Q: What is the target, and how does the starting design sit on it?

A: The target is RlpA, a probable endolytic peptidoglycan transglycosylase: MRLALGGSPVSSCDSGHLVSLEAVHPYEVSLARASWYGGRWNGRLTANGEIYDEMSLTAAHRTLPFGSVVRVTNLLSGKQVVVRINNRGPYIAGREIDLSRAAAEAIGLIRSGVGDVAIEVMKSCR

The starting design is a 64-residue minibinder: QFLEDFIAQIKDPEERRAEAEQMKEFFQHKLKDFEENQEEPSADTKEYMQELRDAIKKIDKLLA

Predicted structure:
């Protein structure tokens, strides 16, 4: 959630356009611990300069390039959601991804607050 | 730890303070959202909420 410190992200997927989503090999799945952030942050800037909207399918990640598209699977429910990385964090050890409220709701994470997920990078783009 | 390392990398003292205050506010909002939506908190969720409280305390200490 840090604004504009450091240089712009560089992505090997970025030829100036969004690339089409392509199948990701299953062995490229990473395990992560997810949480979510909600509407109290609506209207605030994310780290990539967008306005946070809890109804958009977005997420925060410390290192994935902005614009990366990932599929997040809640390992308990089996539900999946596709999100775009537009923010940084979480900055708490052992926590790897914060979902927008809409994304968390889609995979049944709201009431639990946290959960174990699988993350599949569809394309690592800006 | 990520939090402290992230804040420490900001060289401008005013920018560093502003970022730390924004992070504190973010954690406070997150705690509020979790408290309002908790129906069946697991041990993991309780631990995470405590981690958020601890992070707020760390930020307060850095800002003191």

All structures and binding effects here are computer predictions, not laboratory measurements. The binder has three helices. Helix 1 meets the target's loop around Tyr91, helix 2 runs along its Trp36, Arg40 and Trp41, and helix 3 reaches its Arg95 and Val114. Each step mutates the incumbent, the best binder so far.

Q: Binder Phe6 touches target Tyr91, while Lys30 bonds with target Ser35 and Asp98. What would you expect F6A+K30D to do to binding?

A: Probably weaken it. No reliable pose emerges. Alanine gives up an aromatic contact and aspartate would face Asp98's like charge, so either could be responsible.

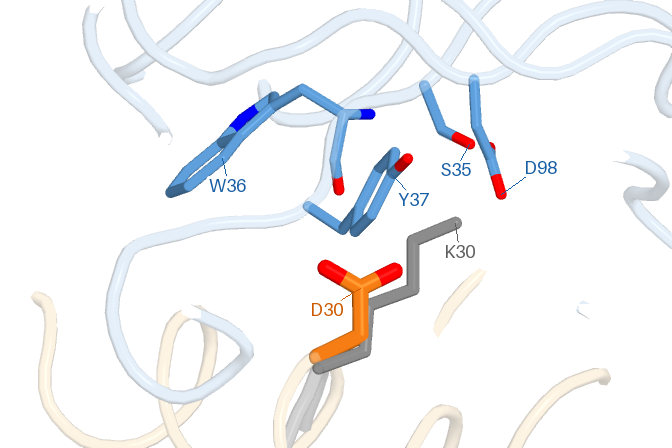
K30D laid onto the earlier pose near target Ser35, Trp36, Tyr37 and Asp98, with the old side chain gray, the new orange and the target blue. These views use one predicted model apiece and draw its polar contacts as dashes; the text follows the consensus of the predictions, so the two can differ.

Q: Binder Phe6 meets target Tyr91, and Asn37 lies against target Trp36 and Ile110. Would you expect F6Y+N37Y to loosen the hold?

A: No, the predicted hold is about unchanged, so the starting design stays. Both tyrosines keep the old contacts, suggesting that these positions tolerate them.

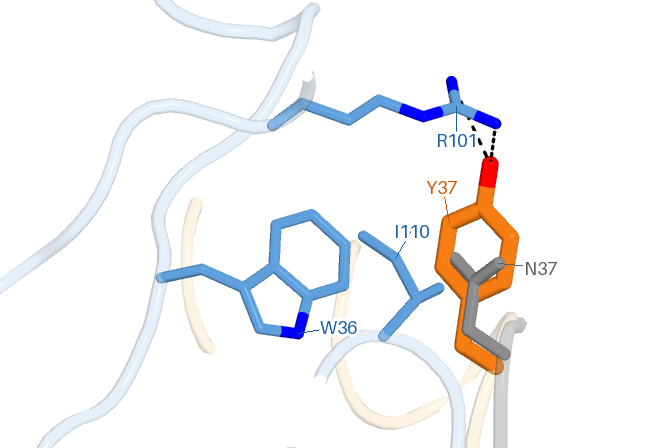
N37Y beside target Trp36, Arg101 and Ile110.

Q: Binder His29 rests on target Arg40 and Trp41, and loop residue Glu39 grazes target Arg111. Would H29F+E39S leave binding unaffected?

A: No, predicted binding rises greatly, making this the incumbent. Phe29 keeps both neighbors and adds target Arg44, while Ser39 has no lasting contact. A nonpolar ring plausibly suits the tryptophan and the flat faces of the arginines, though neither mutation is tried alone.

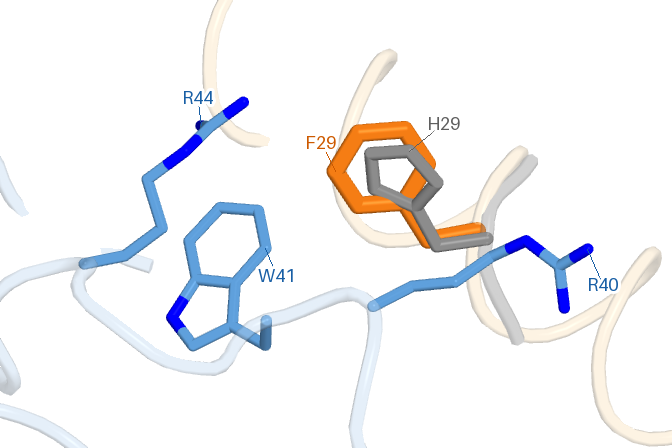
H29F beside target Arg40, Trp41 and Arg44.

Q: Binder Phe2 contacts target Arg62, Tyr91 and Ala93, and Phe27 contacts target Ile92. What should F2A+F27Y do?

A: Probably weaken binding. Ala2 only brushes Tyr91, while Tyr27 still meets Ile92. The cost could be lost packing at position 2 or a hydroxyl in nonpolar surroundings at 27.

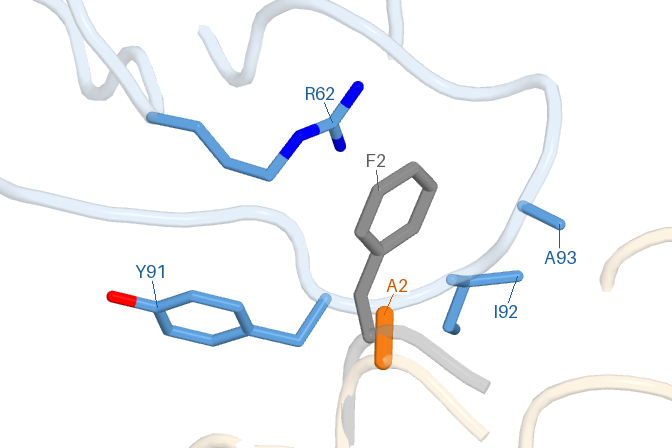
F2A beside target Arg62, Tyr91, Ile92 and Ala93.

Q: Binder Asp33 and Glu36 both form salt bridges with target Arg40, and Asp33 also touches target Trp36 and hydrogen-bonds to the Gly38 backbone. Would D33A+E36F loosen the hold?

A: Yes, the predicted hold loosens greatly, with no dependable pose. Removing both acids likely deprives Arg40 of its charge partners.

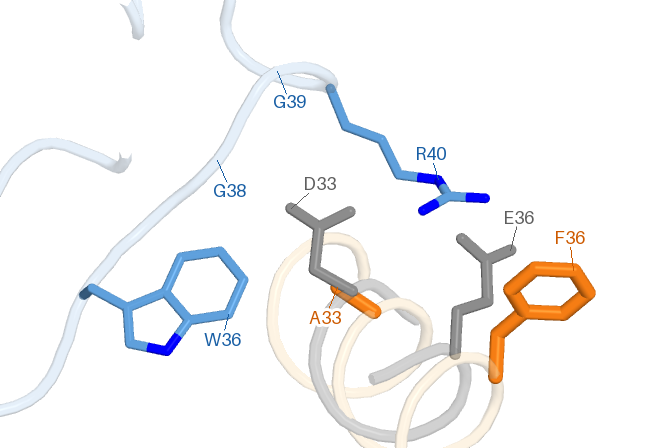
D33A+E36F laid onto the earlier pose near target Trp36, Gly38, Gly39 and Arg40.

Q: Binder Phe26 sits against target Tyr37 and Trp41, and Asp33 links target Gly38 and Arg40. Is binding unaffected by F26Y+D33E?

A: No, predicted binding drops. Tyr26 adds a hydrogen bond to target Asp98. Glu33 keeps the salt bridge but loses the Gly38 bond, and binder Phe34 and Asn37 lose touch with target Trp36. The longer acid may fit this spot less well.

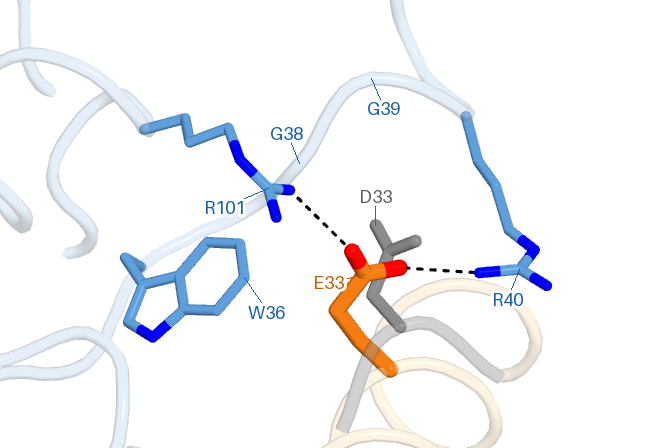
D33E beside target Trp36, Gly38, Gly39, Arg40 and Arg101.

Q: Binder Lys32 leans on target Arg40, which pairs with binder Glu36. What do you expect from K32R+E36K?

A: Much weaker predicted binding. Both new side chains put positive charge near Arg40, so repulsion probably replaces the salt bridge.

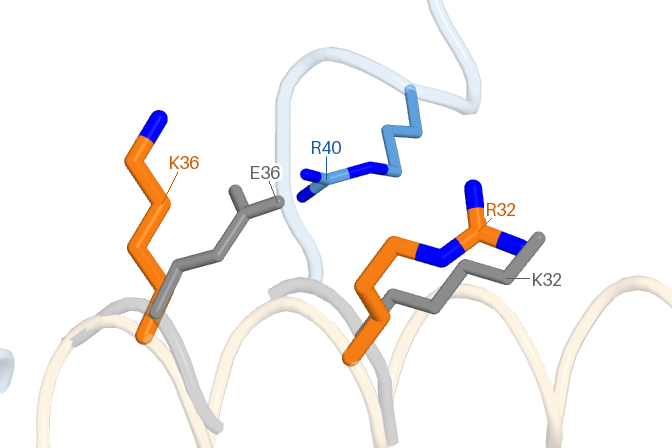
K32R+E36K beside target Arg40.

Q: Binder Leu3 makes a backbone hydrogen bond with target Tyr91, and Asn37 touches target Trp36 and Ile110. Would L3Y+N37D loosen the hold?

A: No, the modelled hold is much the same, and the incumbent stays. Tyr3 keeps its bond and adds packing against target Tyr91 and Ile92, while Asp37 gains a salt bridge to target Arg101. These extra contacts bring no clear benefit.

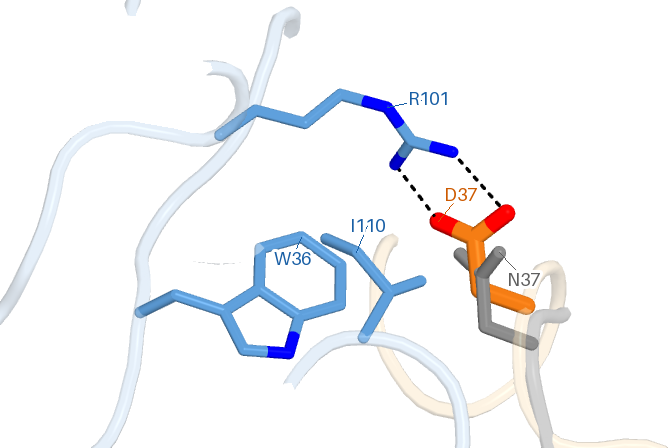
N37D beside target Trp36, Arg101 and Ile110.

Q: Binder Glu19, in helix 2, has no persistent target contact. Would E19I leave binding unaffected?

A: No, predicted binding drops steeply, and the pose becomes uncertain. The contacts do not explain this.

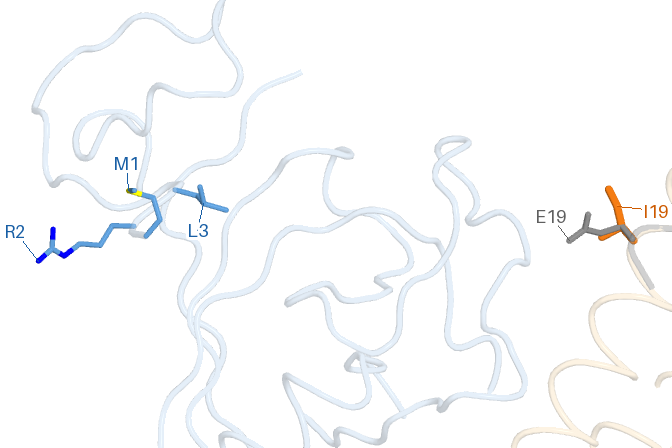
E19I with target Met1, Arg2 and Leu3.

Q: Binder Phe2 covers target Arg62, Tyr91 and Ala93, and Phe29 covers target Arg40, Trp41 and Arg44. What would F2W+F29Y do?

A: Probably weaken binding. Trp2 keeps the same partners, but Tyr29 loses Arg44. The hydroxyl may shift that ring, although the bulkier tryptophan could also contribute.

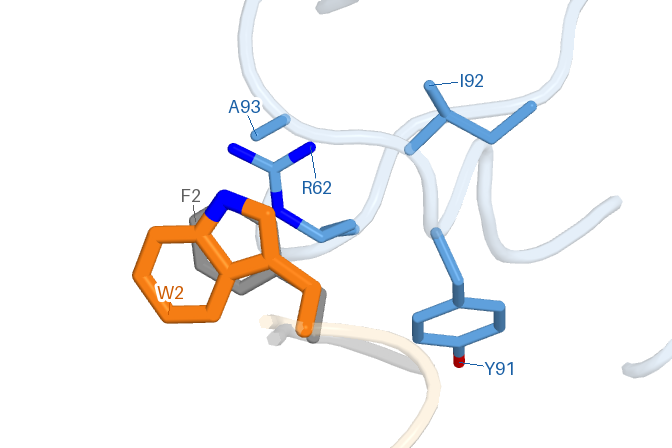
F2W beside target Arg62, Tyr91, Ile92 and Ala93.

Q: Binder Phe26 meets target Tyr37 and Trp41, and Lys32 meets target Arg40. Would you expect F26V+K32L to loosen the hold?

A: Yes, it loosens in the prediction. Leu32 still touches Arg40, but Val26 reaches only Trp41. Valine is probably too short to span both aromatic rings.

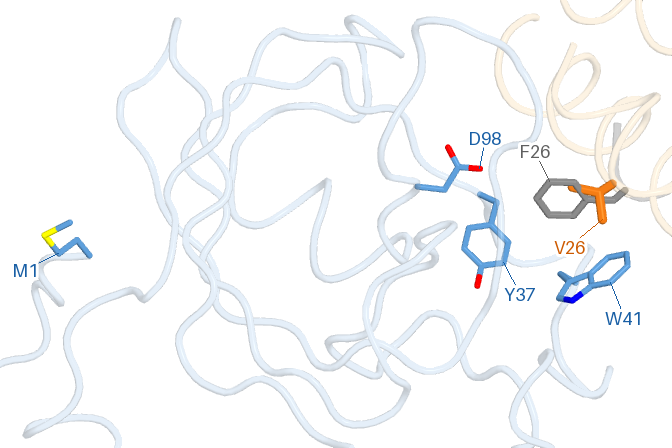
F26V with target Met1, Tyr37, Trp41 and Asp98.

Q: With binder Lys32 against target Arg40, and Asn37 against target Trp36 and Ile110, is K32L+N37E neutral?

A: No, predicted binding rises, and this becomes the incumbent. Both positions keep their contacts, and Glu37 forms a salt bridge with target Arg101. Aspartate made that bridge without clear gain, so glutamate's length or the removal of lysine's charge beside Arg40 may matter. The result also points to valine as the previous step's problem.

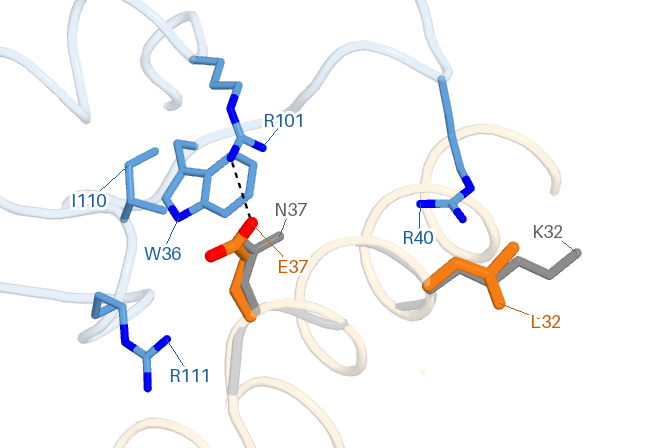
K32L+N37E beside target Trp36, Arg40, Arg101, Ile110 and Arg111.

Q: In helix 3, binder Asp44 pairs with target Arg33 and touches Val114, while Glu51 pairs with target Arg95 and touches Ile92. What should D44F+E51I do?

A: Probably weaken binding a great deal. Phe44 meets Arg33 and Val114, and Ile51 meets Ile92, but both salt bridges vanish. Nonpolar contact seems a poor substitute for charge pairing here.

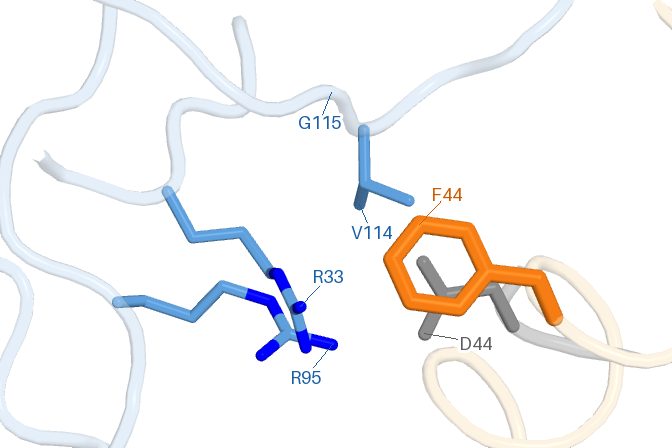
D44F beside target Arg33, Arg95, Val114 and Gly115.

Q: Binder Phe34, in helix 2, rests against target Trp36 and Gly113. Would F34Y loosen the hold?

A: No, it is predicted to tighten it, giving a new incumbent. Tyr34 keeps the packing and hydrogen-bonds to the backbone of both residues, though binder Lys30 loses its bond to target Ser35. The hydroxyl is the only chemical change, and it likely helps by satisfying those backbone groups.

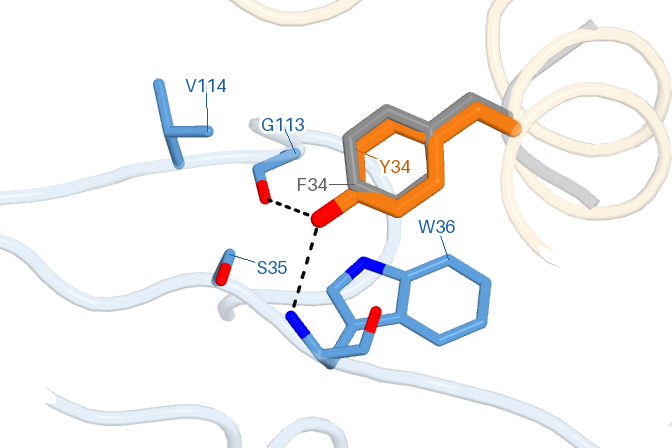
F34Y beside target Ser35, Trp36, Gly113 and Val114.

Q: Binder Thr45 hydrogen-bonds to the backbone of target Ser112. Would T45L leave binding unaffected?

A: Yes, essentially unaffected in the prediction, so Thr45 stays. Leucine trades the bond for contact with target Gly113, suggesting that the bond is replaceable.

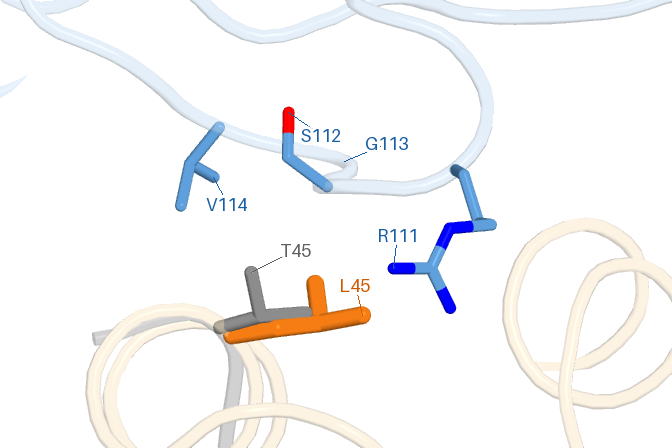
T45L beside target Arg111, Ser112, Gly113 and Val114.

Q: Binder Leu32 touches target Arg40, and Tyr34 bonds to the backbone of target Trp36 and Gly113. What would you expect of L32M+Y34F?

A: Probably weaker binding. Met32 keeps the Arg40 contact, while Phe34 packs without the hydrogen bonds. That fits the hydroxyl's earlier benefit, though methionine may play a part.

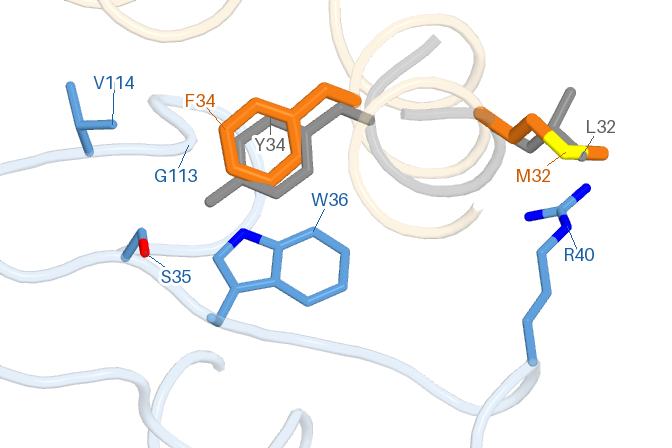
L32M+Y34F beside target Ser35, Trp36, Arg40, Gly113 and Val114.

Q: Binder Phe2 lies on target Arg62, Tyr91 and Ala93, and Phe6 on Tyr91. Would F2P+F6H loosen the hold?

A: No, the predicted hold tightens, and this takes over as incumbent. Pro2 keeps Tyr91 and Ala93 but gives up Arg62, while His6 both touches and hydrogen-bonds to Tyr91. That bond may help, as may proline's fit at the start of a helix, but their shares are unknown.

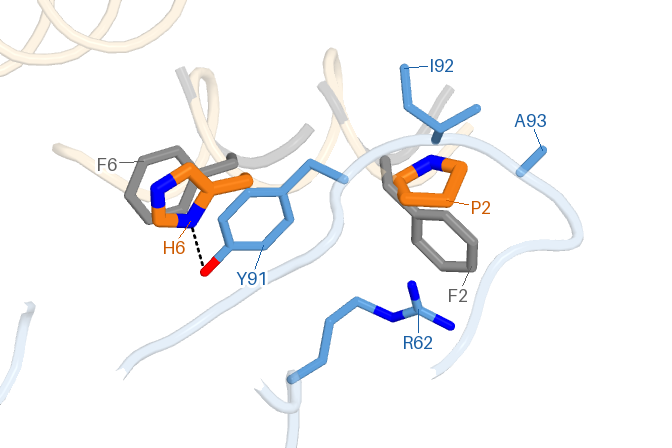
F2P+F6H beside target Arg62, Tyr91, Ile92 and Ala93.

Q: Binder Asp33 holds target Trp36, Gly38 and Arg40, while Tyr48 bonds to target Ser35 and touches Arg95 and Val114. Is binding unaffected by D33E+Y48H?

A: No, predicted binding falls sharply. Glu33 bonds to the backbone of target Gly38 and Gly39 but switches its salt bridge from Arg40 to Arg101. His48 retains only Val114, and binder Lys30 loses its bridge to target Asp98. Both the longer acid and the smaller ring may disturb the fit.

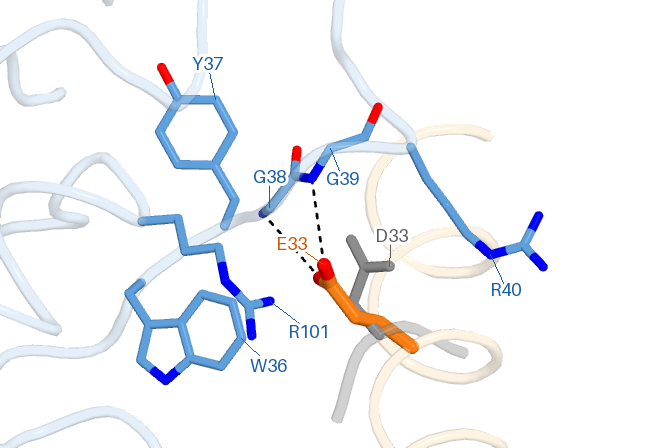
D33E beside target Trp36, Tyr37, Gly38, Gly39, Arg40 and Arg101.

Q: From those same Asp33 and Tyr48 contacts, what would D33E+Y48D do?

A: Probably weaken binding greatly. Asp48 gains a salt bridge to target Arg95 and keeps Val114, but loses Ser35. Glu33 again bonds to both glycines, yet no longer pairs with Arg40 and approaches the like charge of target Glu54. Every variant with Glu33 fares worse, though each carries another mutation.

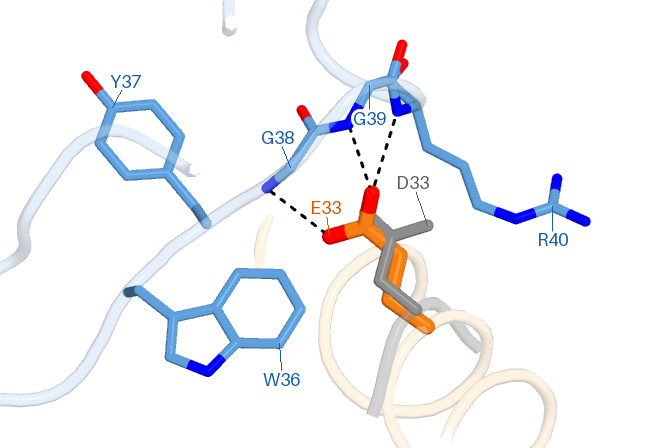
D33E beside target Trp36, Tyr37, Gly38, Gly39 and Arg40.

Q: Which design comes out best?

A: The one carrying F2P+F6H+H29F+K32L+F34Y+N37E+E39S, which has a confidently modelled interface and far better predicted binding than the start: QPLEDHIAQIKDPEERRAEAEQMKEFFQFKLLDYEEEQSEPSADTKEYMQELRDAIKKIDKLLA

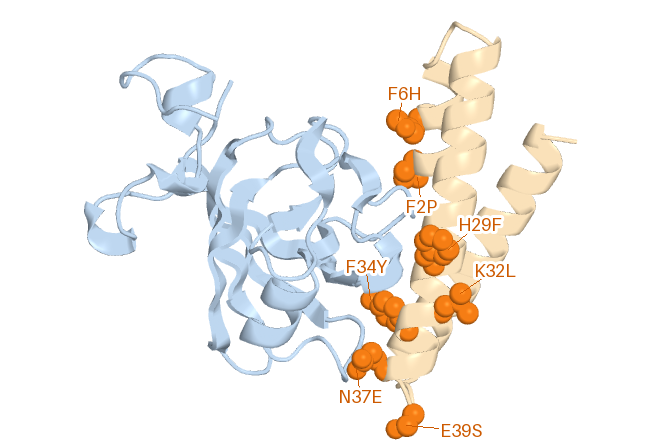
The final complex, with the target pale blue, the binder pale orange and side chains that differ from the start as orange spheres.

Q: What does this target want from a binder?

A: The predictions favor acids facing the target's arginines: binder Asp33 and Glu36 at Arg40, Glu37 at Arg101, and, from helix 3, Asp44 near Arg33 and Glu51 at Arg95. The target's acidic Asp98 suits binder Lys30.

They also favor binder Phe26 and Phe29 around target Trp41, with neutral Leu32 beside Arg40. Tyrosine suits binder positions 34 and 48, where a ring can pack while its hydroxyl finds a partner. Binder Pro2 and His6 work together at target Tyr91, and position 45 accepts threonine or leucine.

The predictions disfavor positive charge near target Arg40, nonpolar replacements for the paired acids, a longer acid at binder position 33, and smaller side chains at 26 or 48. Most of these preferences come from paired mutations, so individual roles remain inferences. The clearest single-mutation lessons are to keep the hydroxyl of binder Tyr34 and to avoid isoleucine in place of Glu19, even though that glutamate makes no steady contact with the target.